User: Here is the target, the divalent cation tolerance protein CutA from Polyangium: MGHRGHQHEYLLGKQGHGRDPQDREVTEYLLVHVTTRSAEEAEALGTAAVARRLAASAQVEAITTTHYRWKGALHAHPEHRVTLVSRAGLWDEIVAFVRATHSYELPQIVATPIAVGLPEFFAWIDENTGTSGGAP

And here is the starting nanobody: QVQLQESGGGLVQAGGSLRLSCAASGSISSPKGMGWYRQAPGKQREFVAISGKNGDAIAGSVKGRFTISRDNAKNTVYLQMNSLEPEDTAVYYCNVFSIGDDYWGQGTQVTVSA

Predicted structure:
């Protein structure tokens, strides 16, 4: 029995397990979504995340209305979202940074794996994330 | 100006323990987080742990072996490293930050022998 196939060859390659070094796995990249109370907070988090190389880019958008239940009551408020274009290997650090700096005690921090993407775009993410951690 | 004083590094045999300390002094205004990163020879610097206002986080690679704690009165963060392995050998850097400020220590060497 040779190599076992993956359900998603282009998504589930093997990094460091005898694979071609140029083969890129889509599951290694994430869009990390963080919801904030204000545009100012979303901008600040995005700016800091890019500066710290936790994300290659940060996209800020307005949420017209978030409808939710909290402590037994229904709520509806405008909010904002920053989306961090990053790598799965930075997830723990991103969460730690966001939780340390976020105004909410329990922020919405979720991620969507990037199922497919341009190889050149993934290379750009790799070049712009991870190497600094903020050190001199 | 902010100064970070790291201590507690050194040589230890595999299975041993070390405790790192980082004391922050100077003009510090309520840092949002204090933590530790490490860099092994030939590798990129990696996140180890952060103690923040809304909780602590530990990197998956050391979860269960390392713990972080913080003494806000002394502006000091600690990293307790148990069950050390040769792969934990690195320079460990203290990081103290807020949204607009980012301060780093000079690093302390931790060497774990087989």
């Amino acid at each position: 029995m040779g190599h076992r196939g993956h359900q998603h060859e282009y998504l589930l390659g093997k990094q460091g397990h005898g694979r071609d070094p140029q083969d890129r796995e889509v599951t290694e990249y994430l869009l990390v979504h963080v919801t904030t109370r204000s545009a100012e907070e979303a901008e600040a988090l995005g700016t800091a995340a890019v500066a710290r190389r936790l994300a290659a880019s940060a996209q800020v958008e307005a949420i017209t209305t978030t409808h939710y239940r909290w402590k037994g009551a229904l709520h509806a408020h405008p909010e904002h979202r920053v989306t961090l274009v990053s790598r799965a290997g930075l997830w723990d650090e991103i969460v730690a940074f966001v939780r340390a700096t976020h105004s909410y005690e329990l922020p919405q921090i979720v991620a969507t794996p990037i199922a497919v993407g341009l190889p050149e775009f993934f290379a750009w993410i790799d070049e712009n994330t991870g190497t600094s951690g903020g050190a001199p | 100006q902010v100064q970070l004083q790291e201590s507690g590094g050194g040589l230890v045999q595999a299975g041993g323990s070390l405790r790192l300390s980082c004391a922050a002094s100077g003009s510090i205004s309520s840092p949002k987080g204090m933590g530790w990163y490490r860099q092994a020879p030939g590798k990129q610097r990696e996140f180890v742990a952060i103690s923040g206002k809304n909780g602590d986080a530990i990197a998956g690679s050391v979860k269960g072996r390392f713990t972080i704690s913080r003494d806000n009165a002394k502006n000091t963060v600690y990293l307790q490293m148990n069950s050390l392995e040769p792969e934990d050998t690195a320079v460990y850097y203290c990081n103290v930050f807020s949204i607009g400020d980012d301060y780093w220590g000079q690093g302390t060497q931790v060497t774990v022998s087989a």

Where does it sit?

Reply: It covers a helical surface including target A44, R52, E93, A96, F97 and T101, plus the H102–E105 loop and the C-terminal tail. All structures and binding outcomes here come from computation, not measurement. Numbering runs sequentially along each chain, without an antibody scheme.

User: Binder D102, in CDR3, forms a salt bridge with target R52. Should D102R bind worse than the starting design?

Reply: Yes, it is predicted to bind worse. The arginine pairs with target E93 but brings positive charge beside R52, which also loses its hydrogen bond to binder N95. Repulsion probably outweighs the new pairing. The starting design remains the current lead.

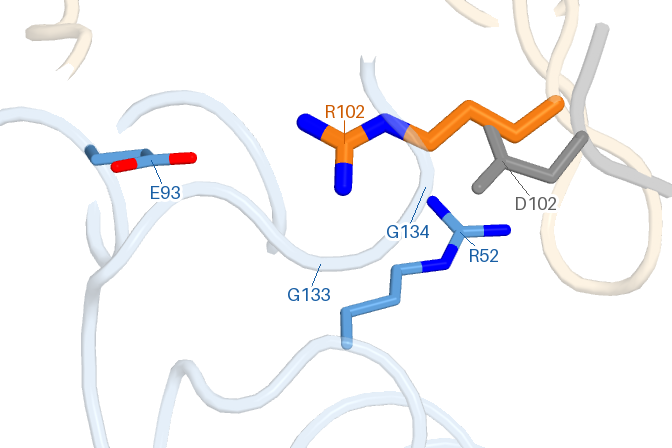
D102R near target R52 and E93, with the old side chain gray, the new one orange and target residues blue. Throughout, dashed lines are the polar contacts of just the one model drawn; the discussion ignores those that don't recur across predictions.

User: Binder K32, in CDR1, rests against target T101. Does K32D push affinity up or down?

Reply: Up, in the prediction, so this becomes the current lead. The aspartate still touches T101, and binder K53 now does too, but so small a change in contacts hardly explains the gain.

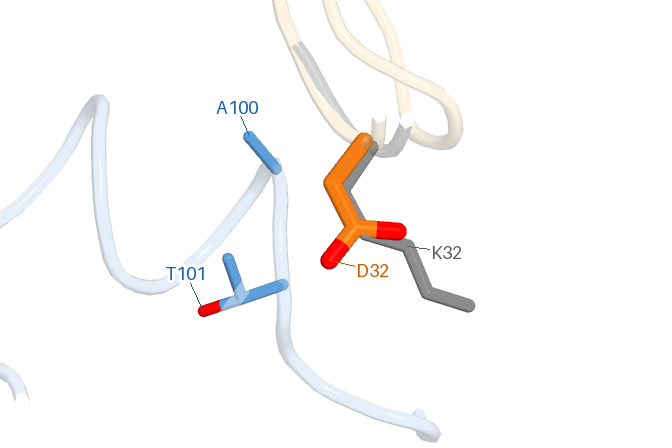
K32D beside target A100 and T101.

User: In the binder's CDR2, N54 hydrogen-bonds to the backbone of target R99, H102 and Y104, and A57 touches target A96. Binder S98, in CDR3, has no lasting contact. Does N54R/A57T/S98N make the association less stable?

Reply: No, the modelled association becomes more stable, and all three edits carry forward. Binder R54 lies along target R99, Y104 and E105 while bonding to the loop's backbone, and T57 adds a hydrogen bond to R99. Either might help, but this mutant cannot separate them.

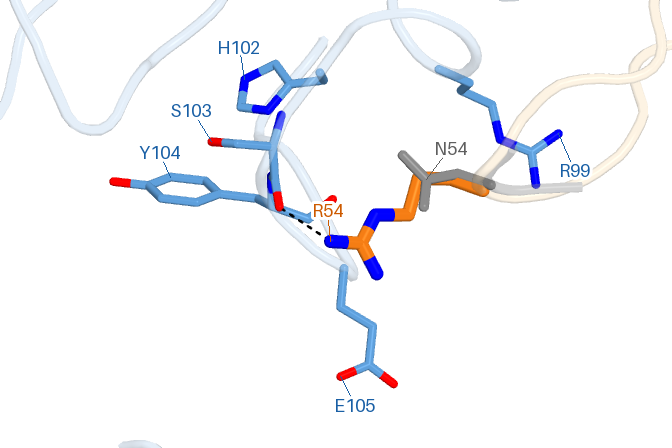
N54R against target R99 and H102–E105.

User: Binder I99, in CDR3, nestles among target A44, L45, A48, F97 and T101. Does I99L tend to improve or spoil binding?

Reply: It is predicted to do neither, so I99 stays. Leucine keeps those contacts except A48, suggesting that this largely nonpolar patch accepts either shape.

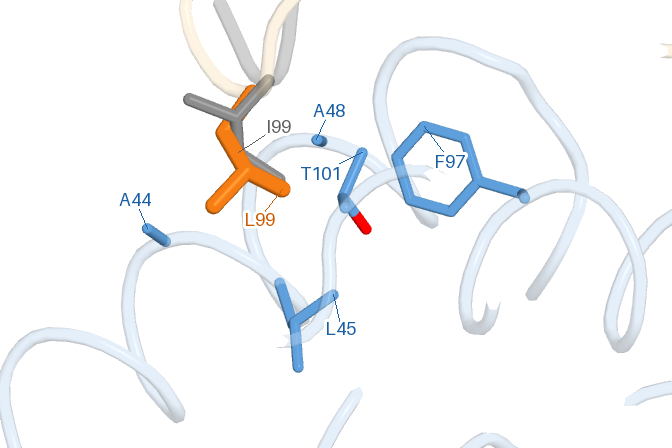
I99L among target A44, L45, A48, F97 and T101.

User: Binder R54 holds the target loop, D56 has a hydrogen bond involving backbone with target R99, and D102 pairs with target R52. True or false: R54Y/D56S/D102N would cost some binding.

Reply: False; predicted binding is retained, and the current lead stands. Tyrosine still lies against target Y104 and E105, serine keeps the R99 bond, and asparagine touches R52 without a salt bridge. That charge pair may be dispensable, unless the other edits compensate.

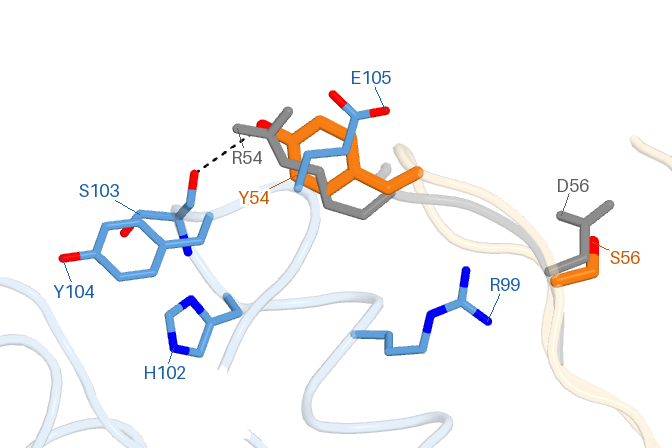
R54Y and D56S near target R99 and H102–E105.

User: Binder F97, in CDR3, contacts target R52, F97, A100 and T101. Does F97L help or hurt?

Reply: It hurts predicted binding and is dropped. Leucine reaches only target F97, and binder N95 loses its bond to R52. The broad aromatic ring seems necessary to span this surface.

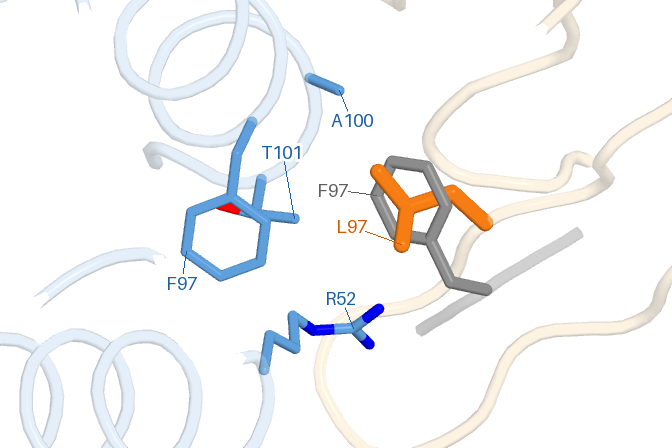
F97L facing target R52, F97, A100 and T101.

User: Binder G55, in CDR2, grazes target R99, while binder N95 and D102 both engage target R52. Should G55R/N95L/D102A bind worse than the current lead?

Reply: Yes, far worse by prediction, so it is discarded. Binder R55 puts like charge against R99, and R52 loses both the hydrogen bond and the salt bridge. Repulsion and lost polar partners could both contribute.

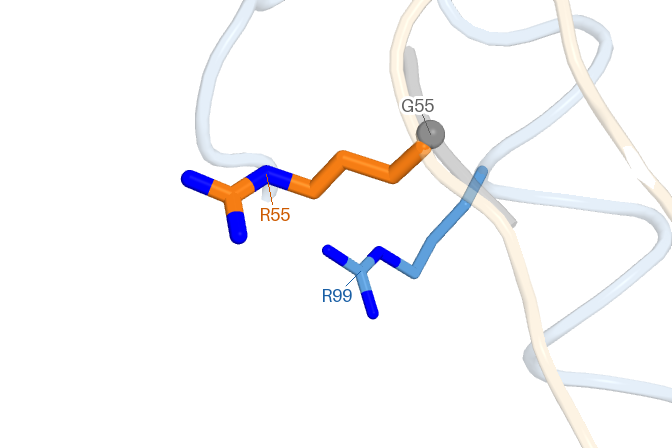
G55R beside target R99.

User: In CDR3, binder G100 and D101 make no stable contact, and D102 pairs with target R52. Does G100L/D101T/D102E move affinity up or down?

Reply: Computed affinity goes up, making this the current lead. Binder L100 reaches target A44 and T47, and E102 lies against R52 while keeping the salt bridge. Binder T101 stays clear, and I99 gives up target A48 and F97. The new packing plausibly helps, though no edit is isolated.

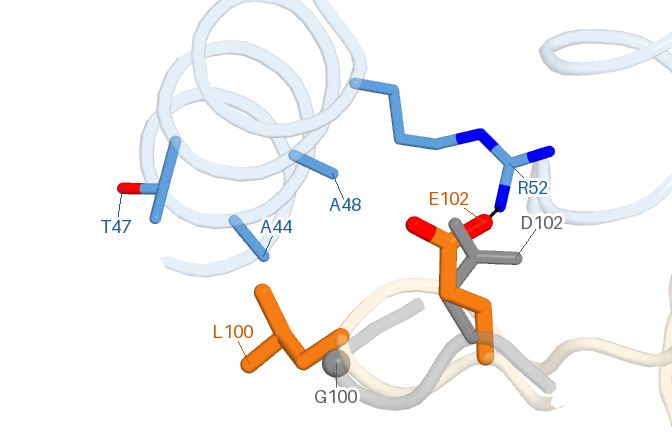
G100L and D102E near target A44, T47, A48 and R52.

User: Binder D32 touches target T101, G33 brushes target A100, and I50, in CDR2, rests on target A96. Does D32E/G33L/I50V make the association less stable?

Reply: Yes, it is predicted to be far less stable, and is rejected. No reliable pose emerges, so contacts cannot explain the result. One guess is that leucine does not fit where glycine sat.

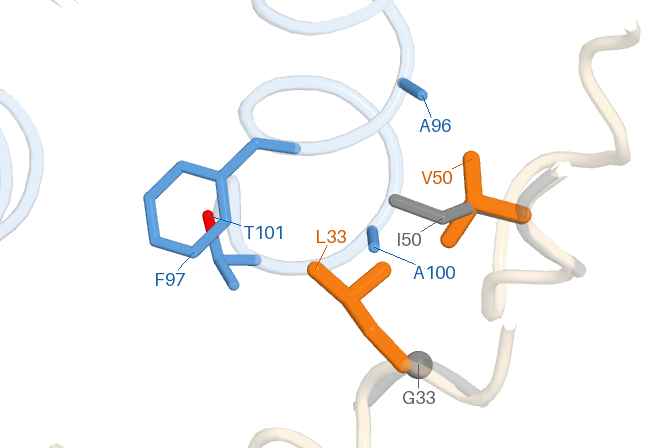
G33L and I50V, overlaid on the earlier design's pose, near target A96, F97, A100 and T101.

User: Binder R54 bonds to the backbone of target H102–Y104 and lies against Y104 and E105. Does the reversion R54N improve or spoil binding?

Reply: Neither, the prediction suggests, and R54 stays. Asparagine also bonds to the loop's backbone, which needs no charged partner. Arginine may therefore not have driven the earlier gain.

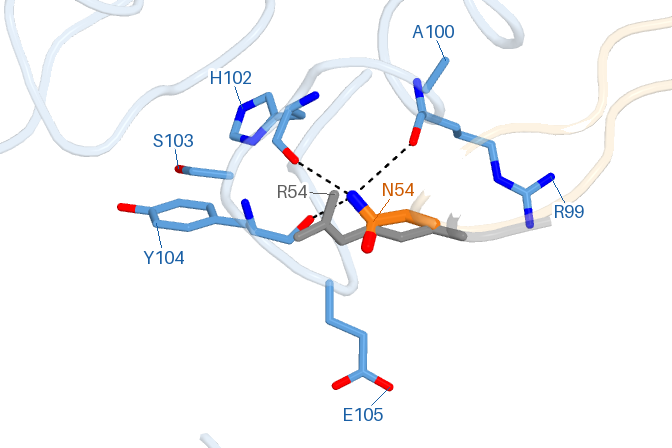
R54N alongside target R99, A100 and H102–E105.

User: Binder I99 now contacts target A44, L45 and T101. True or false: I99K would cost some binding.

Reply: True, some predicted binding is lost, so isoleucine stays. Lysine keeps only T101, and binder L100 trades target A44 for A48. A charged side chain probably suits this greasy patch poorly, whereas leucine was tolerated.

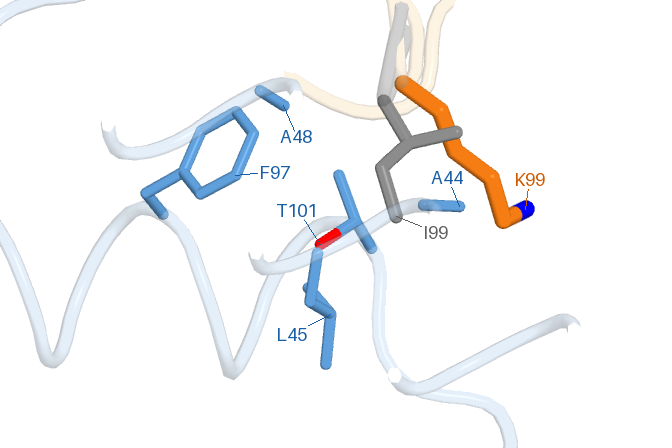
I99K among target A44, L45, A48, F97 and T101.

User: Binder D32 touches target T101, binder F97 spans target R52, F97, A100 and T101, and binder E102 pairs with R52. Does D32G/F97Q/E102D help or hurt?

Reply: It hurts badly in the model and is not kept. Glycine only skims target A100, and glutamine retains just R52, although aspartate preserves the salt bridge. Given F97L, losing the ring is a likely cause, but the other edits may contribute.

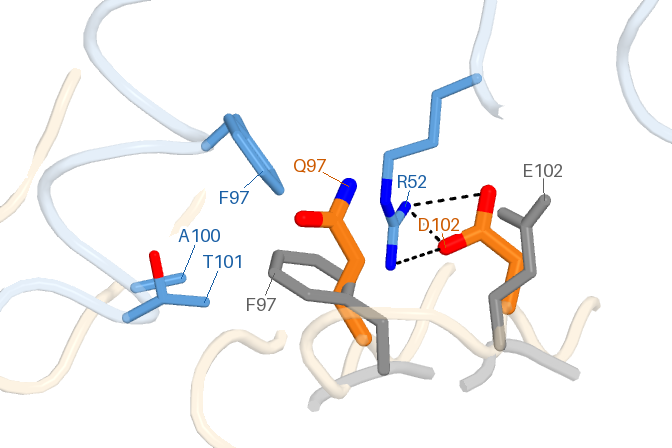
F97Q and E102D near target R52, F97, A100 and T101.

User: Binder N95, in CDR3, hydrogen-bonds to target R52. Should N95S bind worse than the current lead?

Reply: No, it is expected to bind about the same, and N95 stays. Serine makes no lasting contact, so the bond appears expendable, perhaps because binder E102 still engages R52.

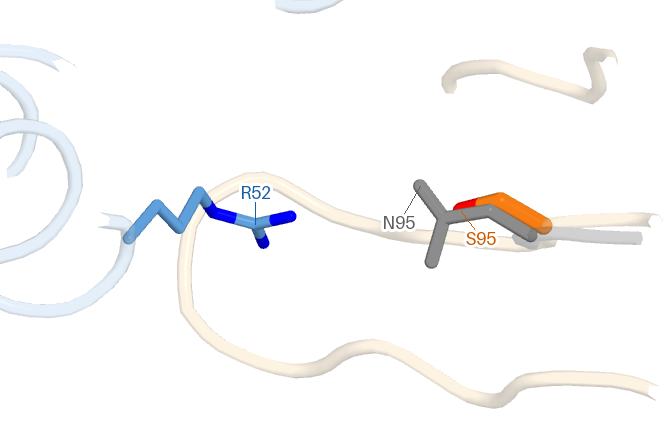
N95S near target R52.

User: Binder D56 only grazes target R99 in the current lead. Does D56W push affinity up or down?

Reply: In neither direction, by prediction, so it is not adopted. Tryptophan also hardly meets R99, and its bulk presumably has little to press against.

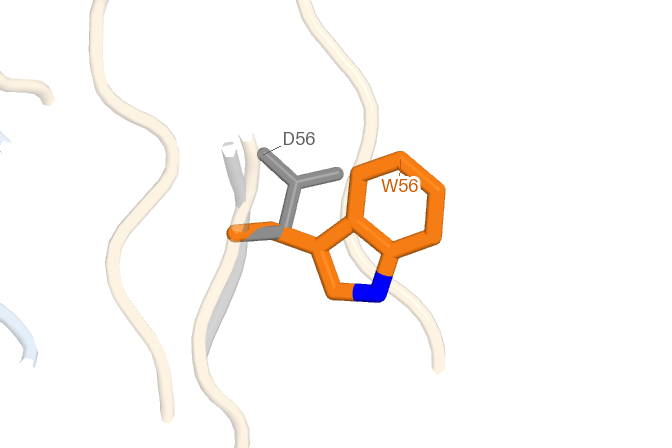
D56W, with no target residue close enough to draw.

User: Binder D32 sits against target T101. Does D32Y make the association less stable?

Reply: Yes, modelled stability falls, and D32 stays. Tyrosine leaves T101 and merely brushes target A100, while binder L100 loses target A44 and T47. The large ring may shift how the loops settle.

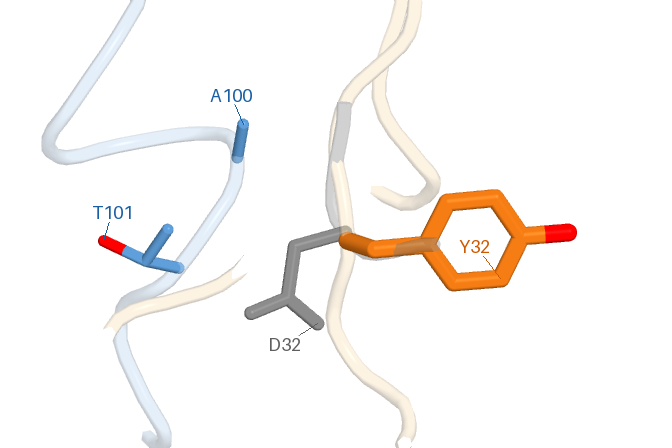
D32Y beside target A100 and T101.

User: Binder N95 bonds to target R52, N98 skims target F97 and T101, and L100 covers target A44 and T47. Does N95Y/N98M/L100F improve or spoil binding?

Reply: It seems to do neither in the prediction, so the current lead stands. Tyrosine loses the R52 bond, M98 gains one involving backbone, and F100 additionally reaches target A48. These changes may offset each other, or each matter little.

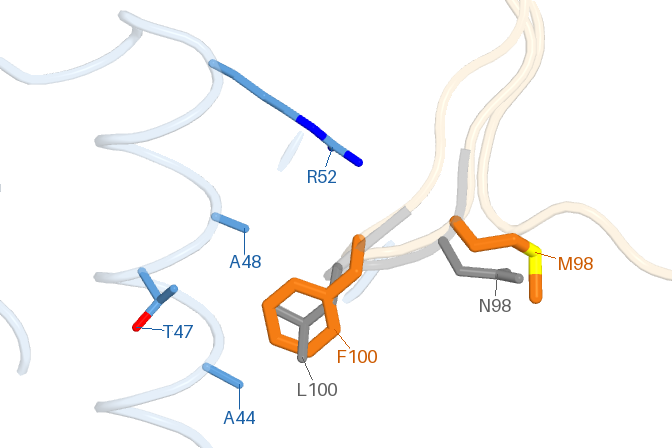
L100F and N98M near target A44, T47, A48 and R52.

User: Which design comes out best overall?

Reply: The one carrying K32D/N54R/A57T/S98N/G100L/D101T/D102E. It has a confidently modelled interface and is predicted to bind far better than the start. Its sequence is: QVQLQESGGGLVQAGGSLRLSCAASGSISSPDGMGWYRQAPGKQREFVAISGKRGDTIAGSVKGRFTISRDNAKNTVYLQMNSLEPEDTAVYYCNVFNILTEYWGQGTQVTVSA

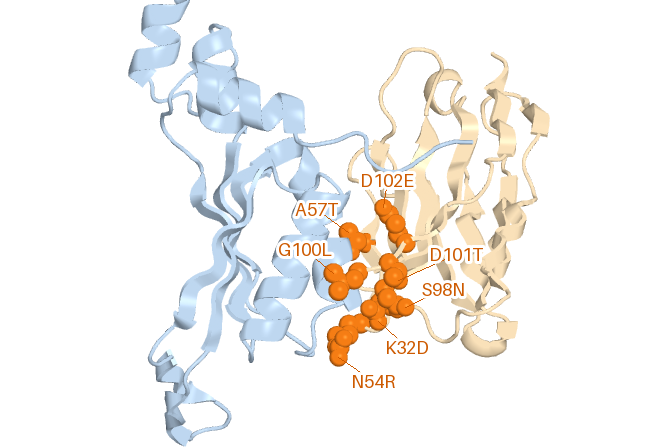
The final complex, with the target pale blue, the binder pale orange and side chains that differ from the start as orange spheres.

User: What does this target want from a binder?

Reply: The predictions favor a nonpolar CDR3 face: phenylalanine at binder 97 across target R52, F97, A100 and T101, and isoleucine or leucine at binder 99 against target A44 and L45. A large hydrophobic residue at binder 100 and glutamate at 102, facing target R52, also look suitable, though their support comes from combined edits.

Aspartate is favored over lysine or tyrosine at binder 32. Arginine or asparagine at binder 54 can bond to the target loop's backbone, while binder 56 and 95 tolerate change. Framework Y37 and F47 contact target E93 throughout the lead's start and end points, but are untested.

The predictions argue against positive charge at binder 99 or 102 and against replacing the ring at 97. Arginine at binder 55 and bulk at 33 are also suspect, though each appears only alongside other edits.